User: The target is a bacterial ABM domain-containing protein, with this sequence: MSKVSMVGKITCKDGQGDAMEAVFADMVAACKDESGLEIYSYHRGDNNTYWFFALMTNQEAMKGHGQNDAMKQAMAAFGSVMAAPPEMHVTTPVVANGFDC

The starting design is a 94-residue minibinder: LKLDIELKEGMSLKEFKRLVEENLKRNGIEAEVKLEGDELSVKFKFTEEMVVFVFKLIGAAFIFAFKKGAEEANSTYDEEKKILTIKIKVTNPN

Structure prediction before any mutation:
Amino acid sequence: MSKVSMVGKITCKDGQGDAMEAVFADMVAACKDESGLEIYSYHRGDNNTYWFFALMTNQEAMKGHGQNDAMKQAMAAFGSVMAAPPEMHVTTPVVANGFDC
Amino acid sequence: LKLDIELKEGMSLKEFKRLVEENLKRNGIEAEVKLEGDELSVKFKFTEEMVVFVFKLIGAAFIFAFKKGAEEANSTYDEEKKILTIKIKVTNPN
């Protein structure tokens, strides 16, 4: 049974980093009870760019993550801080330390 | 901007395409929506006011793709042309 992952890039408006990170914190908190969401992390990069990784036990968990209403509410705050549309890719983990593929 | 997509049981890729087209037209967004067998591609010019709408549209497309056996699901952005592309490919398009 293969797990499902997602990797993505989120671009922040100049000077809005603190606000963007607060949105990420709210989103992560909103997903704390998703039992099939094994890893959910947001990473500060260069040039107002953030990267995220999500690891789900299976496709059903990925569907449940996309349907989480509390996460959808937290996403509404993105409108004031995002400078570009999110770039997101559904991926399959192929090899890892730290978790089982 | 308002996205109104309800994913019904048994919805085909062709029906999902029509739903996406209707939502884009309703919101005044001129888009290229291509369906080739098992693959749907949606392209349109992005503006800043679309951010929440786009995030929801990508989410709906990905959820639909997982219901139909996702082989591919991604969103990519051409920063020079300001064009967002959403692409899904599924094993069960009907």
């Amino acid at each position: 049974m293969s797990k499902v992952s997602m990797v993505g890039k989120i671009t922040c408006k100049d000077g809005q980093g603190d606000a963007m990170e607060a949105v990420f914190a709210d989103m992560v908190a909103a997903c704390k009870d998703e039992s099939g969401l094994e890893i959910y992390s947001y990473h500060r990069g260069d040039n107002n760019t953030y990267w995220f990784f999500a690891l789900m036990t299976n496709q059903e968990a990925m569907k449940g993550h996309g349907q989480n209403d509390a996460m959808k509410q937290a996403m509404a705050a993105f409108g004031s801080v995002m400078a570009a549309p999110p770039e997101m890719h559904v991926t399959t983990p192929v090899v890892a330390n730290g978790f089982d593929c | 901007l308002k996205l109104d997509i309800e994913l019904k049981e048994g919805m085909s890729l062709k029906e999902f395409k029509r739903l996406v087209e209707e939502n884009l037209k309703r919101n005044g967004i001129e888009a290229e929506v291509k369906l080739e067998g098992d693959e749907l591609s949606v392209k349109f010019k992005f503006t800043e006011e679309m951010v929440v709408f786009v995030f929801k549209l990508i989410g709906a497309a990905f959820i639909f793709a997982f219901k139909k056996g996702a082989e591919e699901a991604n969103s990519t952005y051409d920063e020079e042309k300001k064009i967002l592309t959403i692409k899904i490919k599924v094993t069960n398009p009907n």

Where does it sit on the target?

Reply: The site combines helices, a loop and an exposed strand. The binder's second helix lies against a largely nonpolar surface, while its third strand pairs with the backbone of target Met88 and Val90. All structures and effects of sequence changes here come from computational prediction, with nothing measured.

User: Each trial is compared with the parent sequence, the best design so far. What do Val51→Met and Asn74→Ser do in the first?

Reply: Predicted affinity increases, and both are carried forward. In the second helix, Val51 touches target Phe78, Gly79 and Met82, whereas the longer methionine meets target Met82 and Ala84. Binder strand position 74 rests on target His89 either way. Reaching along the target loop may help, but neither substitution is tested alone.

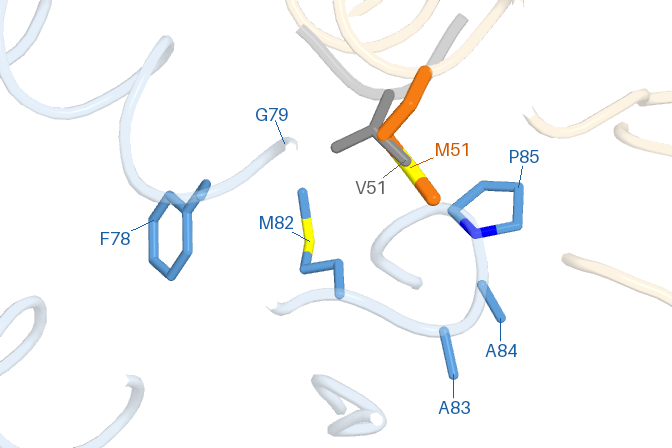
Val51→Met near target Phe78, Met82 and Ala84, with the old side chain gray, the new one orange and target residues blue. Each close-up shows one of several predicted models, with close polar atoms joined by dashes; the text follows the consensus of the predictions, so the two can differ.

User: What about Val52→Asn with Ile63→Asn, both in the second helix?

Reply: This is expected to be a stronger binder and becomes the parent sequence. Ile63 lies against target Gly66 and Gln67; Asn63 stays against that glycine and hydrogen-bonds to its backbone. Binder position 52 goes from no steady contact to grazing target Gly79. The hydrogen bond is a plausible explanation, though the gain belongs to the pair.

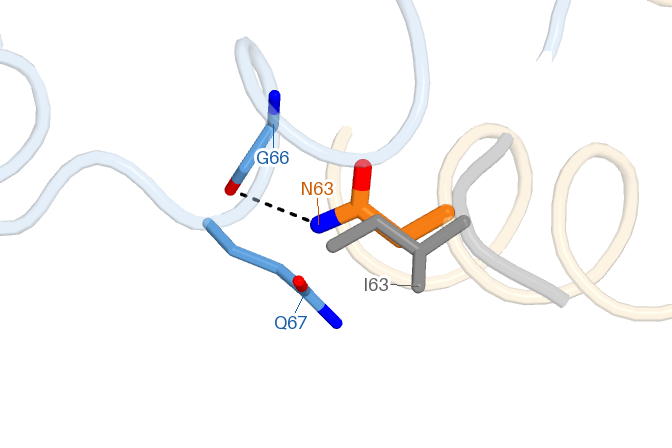
Ile63→Asn beside target Gly66 and Gln67.

User: And Phe46→Ser, in a binder loop?

Reply: Predicted affinity decreases sharply, so Phe46 stays. Its ring rests on target Pro85, while serine finds no lasting partner. The binder also loses Glu48's salt bridge to target Lys13 and Asn63's contacts with target Gly66, suggesting that the ring helps position the wider interface.

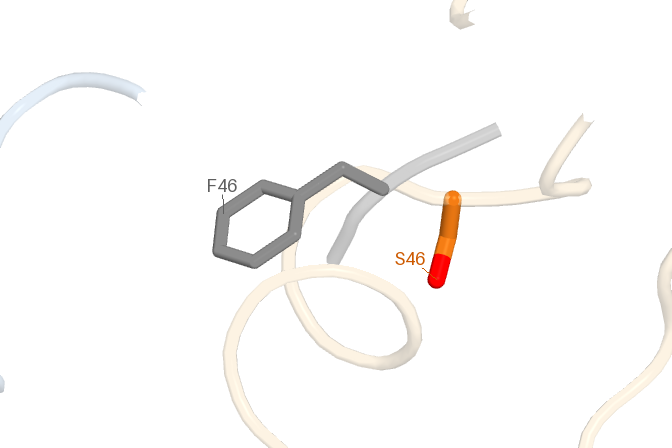
Phe46→Ser, with the old binder laid onto the new pose.

User: How does Glu48→Pro fare in the second helix?

Reply: Predicted affinity is about the same, and Glu48 is retained. Proline gives up the salt bridge with target Lys13, so that charge pair appears dispensable.

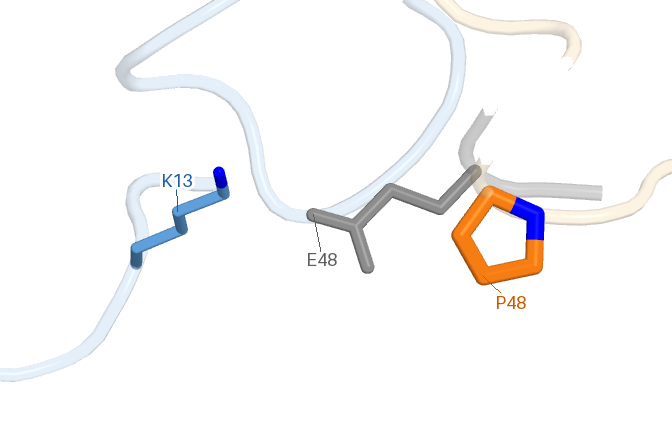
Glu48→Pro beside target Lys13.

User: What happens with Tyr77→Phe in the third strand?

Reply: Expected binding hardly changes, and the parent sequence stands. Both rings lie against target Ala84, Pro85 and Glu87, which suggests that the tyrosine hydroxyl adds little.

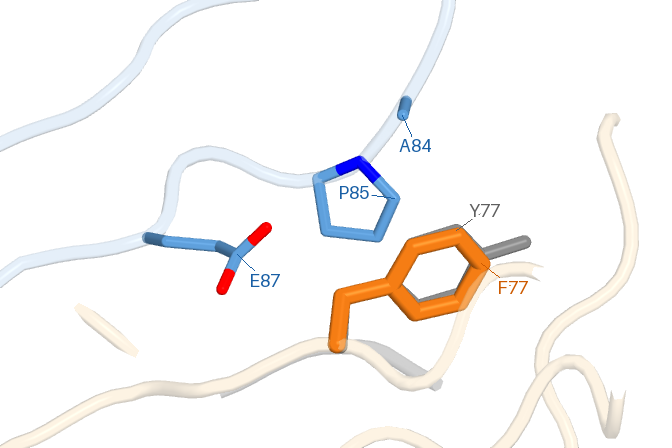
Tyr77→Phe with target Ala84, Pro85 and Glu87.

User: And Phe55→Leu in the second helix?

Reply: Predicted affinity increases, and Leu55 joins the parent sequence. Leucine keeps the ring's contacts with target Phe78, Met82 and Pro86 but drops target Met75. A smaller hydrophobic side chain may let the helix settle more comfortably; further along it, binder Phe66 shifts from target Val90 to target Gly66.

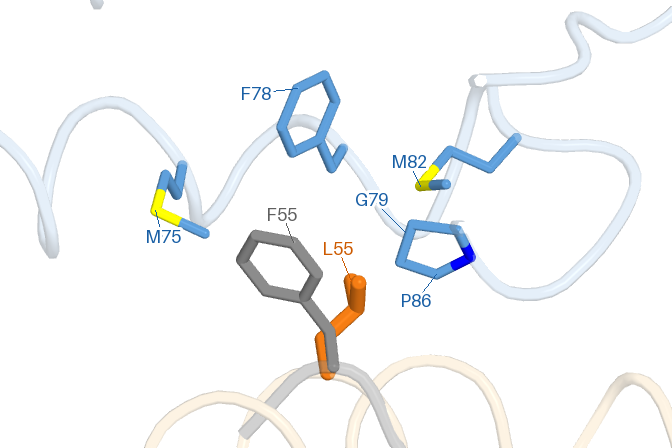
Phe55→Leu among target Met75, Phe78, Met82 and Pro86.

User: What follows from Met51→Val with Lys67→Asp, in the same helix?

Reply: Predicted affinity holds level, so neither is kept. Valine touches target Gly79 and Met82 but loses target Ala84. Lys67 only brushes target Lys63 and Gln67, whereas aspartate forms a salt bridge with that lysine. A loss and a gain could be cancelling, or both could be minor.

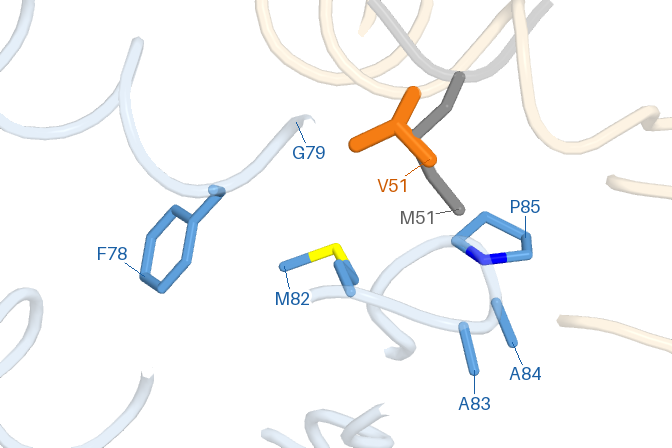
Met51→Val near target Gly79, Met82 and Ala84.

User: What about Ser75→Met and Tyr77→Trp in the third strand?

Reply: The variant is expected to be a much weaker binder and is set aside. Ser75's hydroxyl hydrogen-bonds to the backbone of target Pro86 and Met88. Methionine preserves the strand pairing but replaces those side-chain bonds with packing against target Pro85 and Pro86. Tryptophan keeps tyrosine's partners. Losing the hydroxyl is a likely cause, although tryptophan's bulk may contribute.

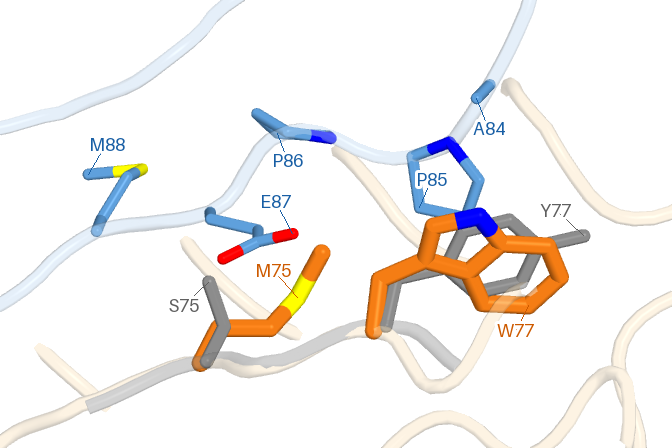
Ser75→Met and Tyr77→Trp along target Ala84 through Met88.

User: How does Phe46→Trp compare?

Reply: There is no appreciable change in predicted affinity, and Phe46 remains. Tryptophan still covers target Pro85 and adds target Ala84. Taken with the serine result, this suggests that covering the proline matters more than extra reach.

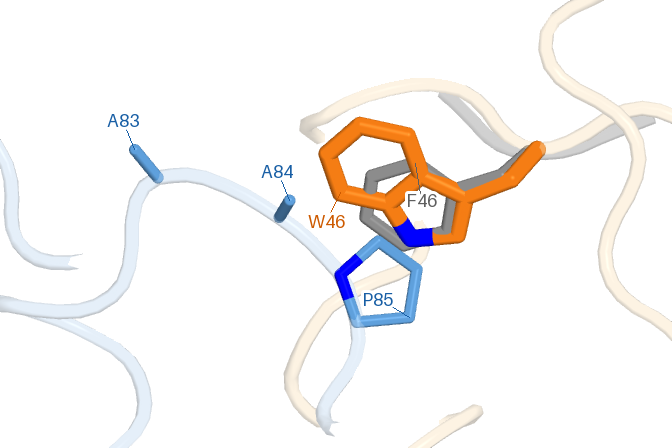
Phe46→Trp beside target Ala83, Ala84 and Pro85.

User: And Ile58→Leu in the second helix, with Ala70→Glu in the following loop?

Reply: Modelled binding stays similar, so neither is adopted. Leucine keeps target Pro86 and adds target Met88. Ala70 hydrogen-bonds to target Gln59 through its backbone; glutamate uses its side chain instead and also touches target Val90. These added contacts bring no evident benefit.

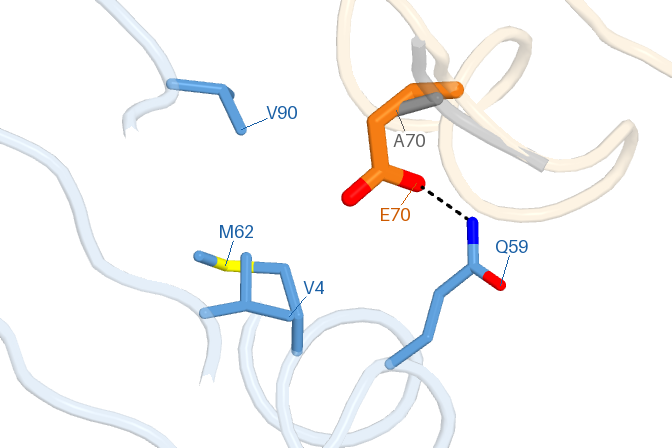
Ala70→Glu near target Val4, Gln59, Met62 and Val90.

User: What does Asn52→Asp do?

Reply: It leaves predicted affinity essentially unchanged, and Asn52 stays. Either side chain only skims target Gly79, so this peripheral helix position seems to tolerate a negative charge.

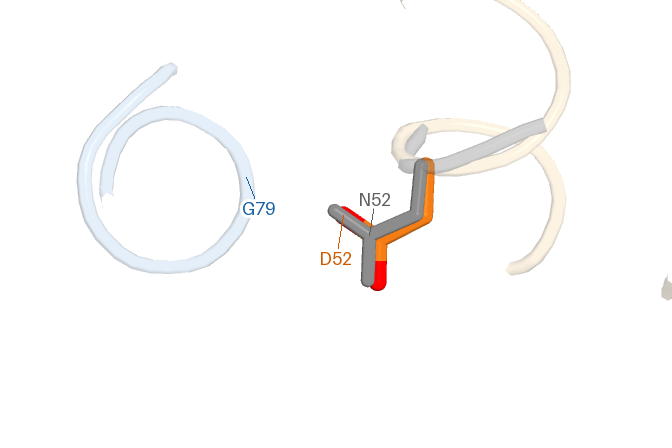
Asn52→Asp beside target Gly79.

User: What about Ala70→Gln with Ser74→Val?

Reply: The pair is expected to bind about as well as the parent sequence and is not carried forward. Glutamine keeps the backbone bond to target Gln59, adds a side-chain bond to it and reaches target Val90. Valine, like serine, lies against target His89. Both binder positions appear permissive.

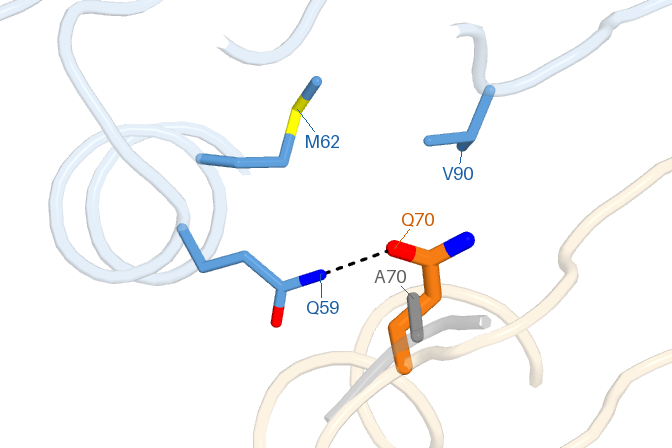
Ala70→Gln with target Gln59, Met62 and Val90.

User: And Phe66→Ile in the second helix, with Gly69→Arg in the loop?

Reply: Predicted affinity decreases, and both are dropped. Phe66 spans target Met62, Lys63 and Gly66, while isoleucine reaches only the first two. Arginine, like glycine, makes scant contact with target Gln59, and binder Ala70 loses its bond to that residue. Reduced packing or a less flexible loop could be responsible.

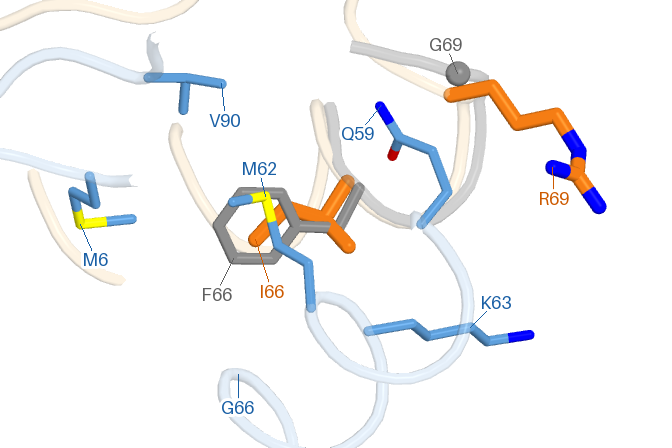
Phe66→Ile and Gly69→Arg near target Gln59, Met62, Lys63 and Gly66.

User: How do Met51→Phe and Phe62→Gln fare in the second helix?

Reply: A large decrease in predicted affinity rules the pair out. Phe51 keeps methionine's partners, target Gly79, Met82 and Ala84. Phe62, however, sits against target Met6, Met88 and Val90, and glutamine merely grazes the two methionines. A polar amide probably suits this hydrophobic patch poorly, though the trial does not isolate it.

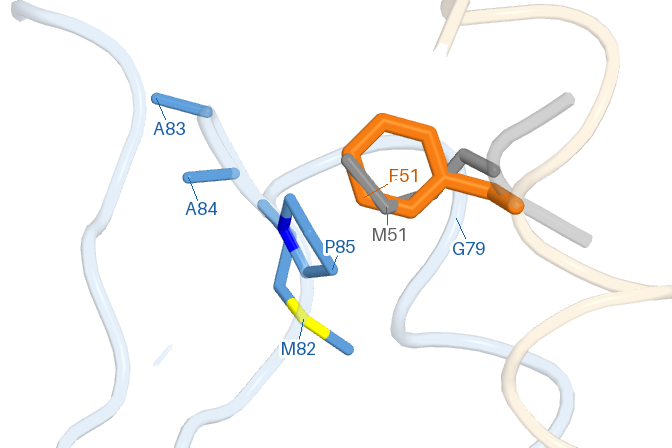
Met51→Phe near target Gly79, Met82 and Ala84.

User: What of Tyr77→Ile with Leu84→Tyr, in the third and fourth strands?

Reply: A weaker binder is predicted, so the parent sequence stands. Isoleucine keeps target Glu87 but loses target Ala84 and Pro85. Binder Tyr84 retains leucine's contact with target Pro85 and adds a hydrogen bond to the backbone of target Pro86. That bond may fail to offset the missing ring, or the new tyrosine may itself fit poorly.

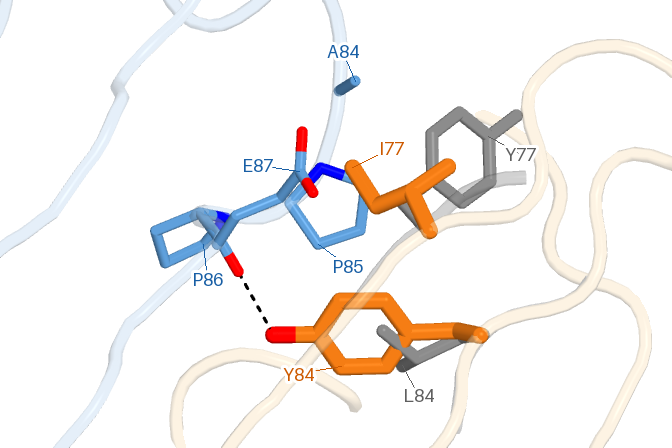
Tyr77→Ile and Leu84→Tyr along target Ala84 through Glu87.

User: And Phe46→Tyr with Lys67→His?

Reply: Predicted affinity barely moves, and neither is kept. Tyrosine offers another ring for target Pro85. Histidine engages target Lys63 and Gln67 more closely than lysine does, hydrogen-bonding to the glutamine, without apparent advantage.

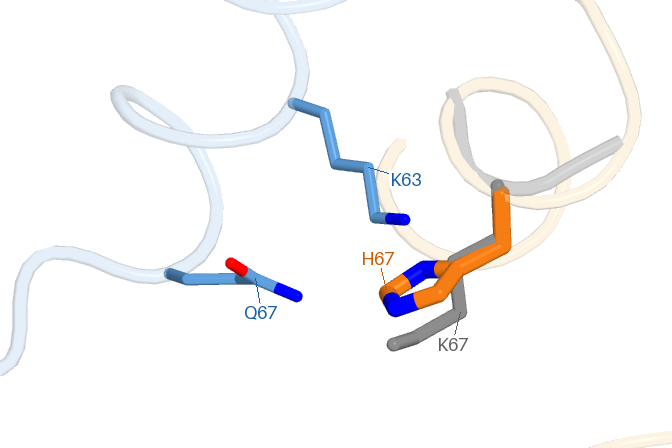
Lys67→His beside target Lys63 and Gln67.

User: What happens with Leu84→Val?

Reply: Expected binding is much the same, and Leu84 stays. Both side chains touch target Pro85. Binder Ser75 loses its side-chain bonds to the target backbone here, so their loss alone may not explain the earlier Ser75→Met and Tyr77→Trp result; crowding may matter too.

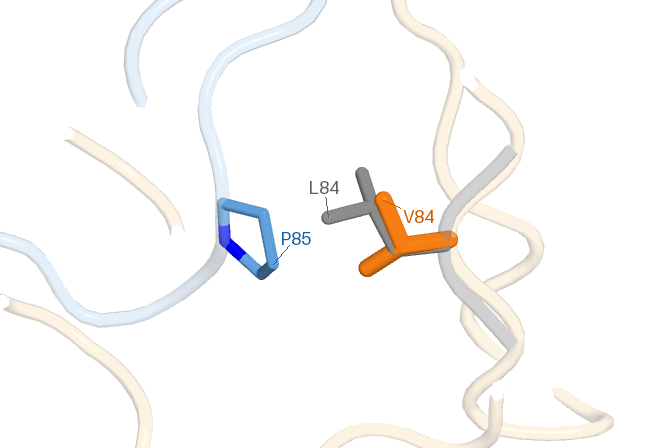
Leu84→Val beside target Pro85.

User: Which design is best overall?

Reply: The one carrying Val51→Met, Val52→Asn, Phe55→Leu, Ile63→Asn and Asn74→Ser. Its interface is modelled with confidence, and it is expected to be a much stronger binder than the start.

Its sequence is: LKLDIELKEGMSLKEFKRLVEENLKRNGIEAEVKLEGDELSVKFKFTEEMMNFVLKLIGAAFNFAFKKGAEEASSTYDEEKKILTIKIKVTNPN

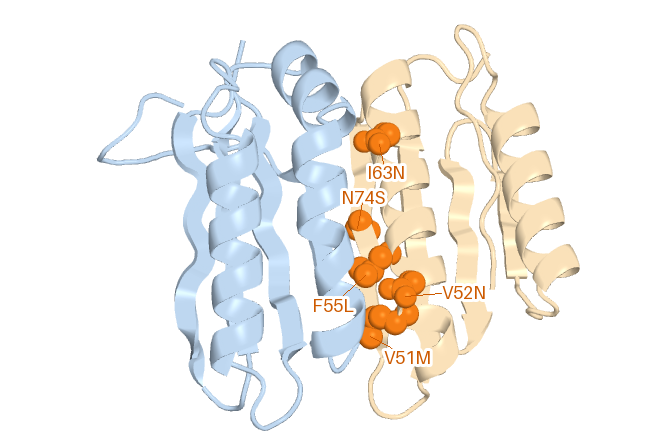
The whole final complex, with the target pale blue, the binder pale orange and side chains that differ from the start as orange spheres.

User: What does this target want from a binder?

Reply: The predictions favor aromatic rings at binder positions 46 and 77, against target Pro85. Along the second helix, they favor leucine over phenylalanine at 55. With less certainty, because the substitutions come in pairs, they favor methionine at 51, phenylalanine at 62 and 66 for hydrophobic packing, and asparagine at 63 to bond with the target backbone. The third strand pairs with target Met88 and Val90, apparently best with a small serine at binder position 75.

Binder positions 48, 52, 67, 70 and 74 seem tolerant, and extra hydrogen bonds or salt bridges at 67 and 70 bring no predicted gain in the combinations tried. The changes to avoid are removing the ring at binder position 46 and, judging from paired trials, making 62 polar, enlarging 75 and 77 together, or trading the rings at 66 and 77 for isoleucine.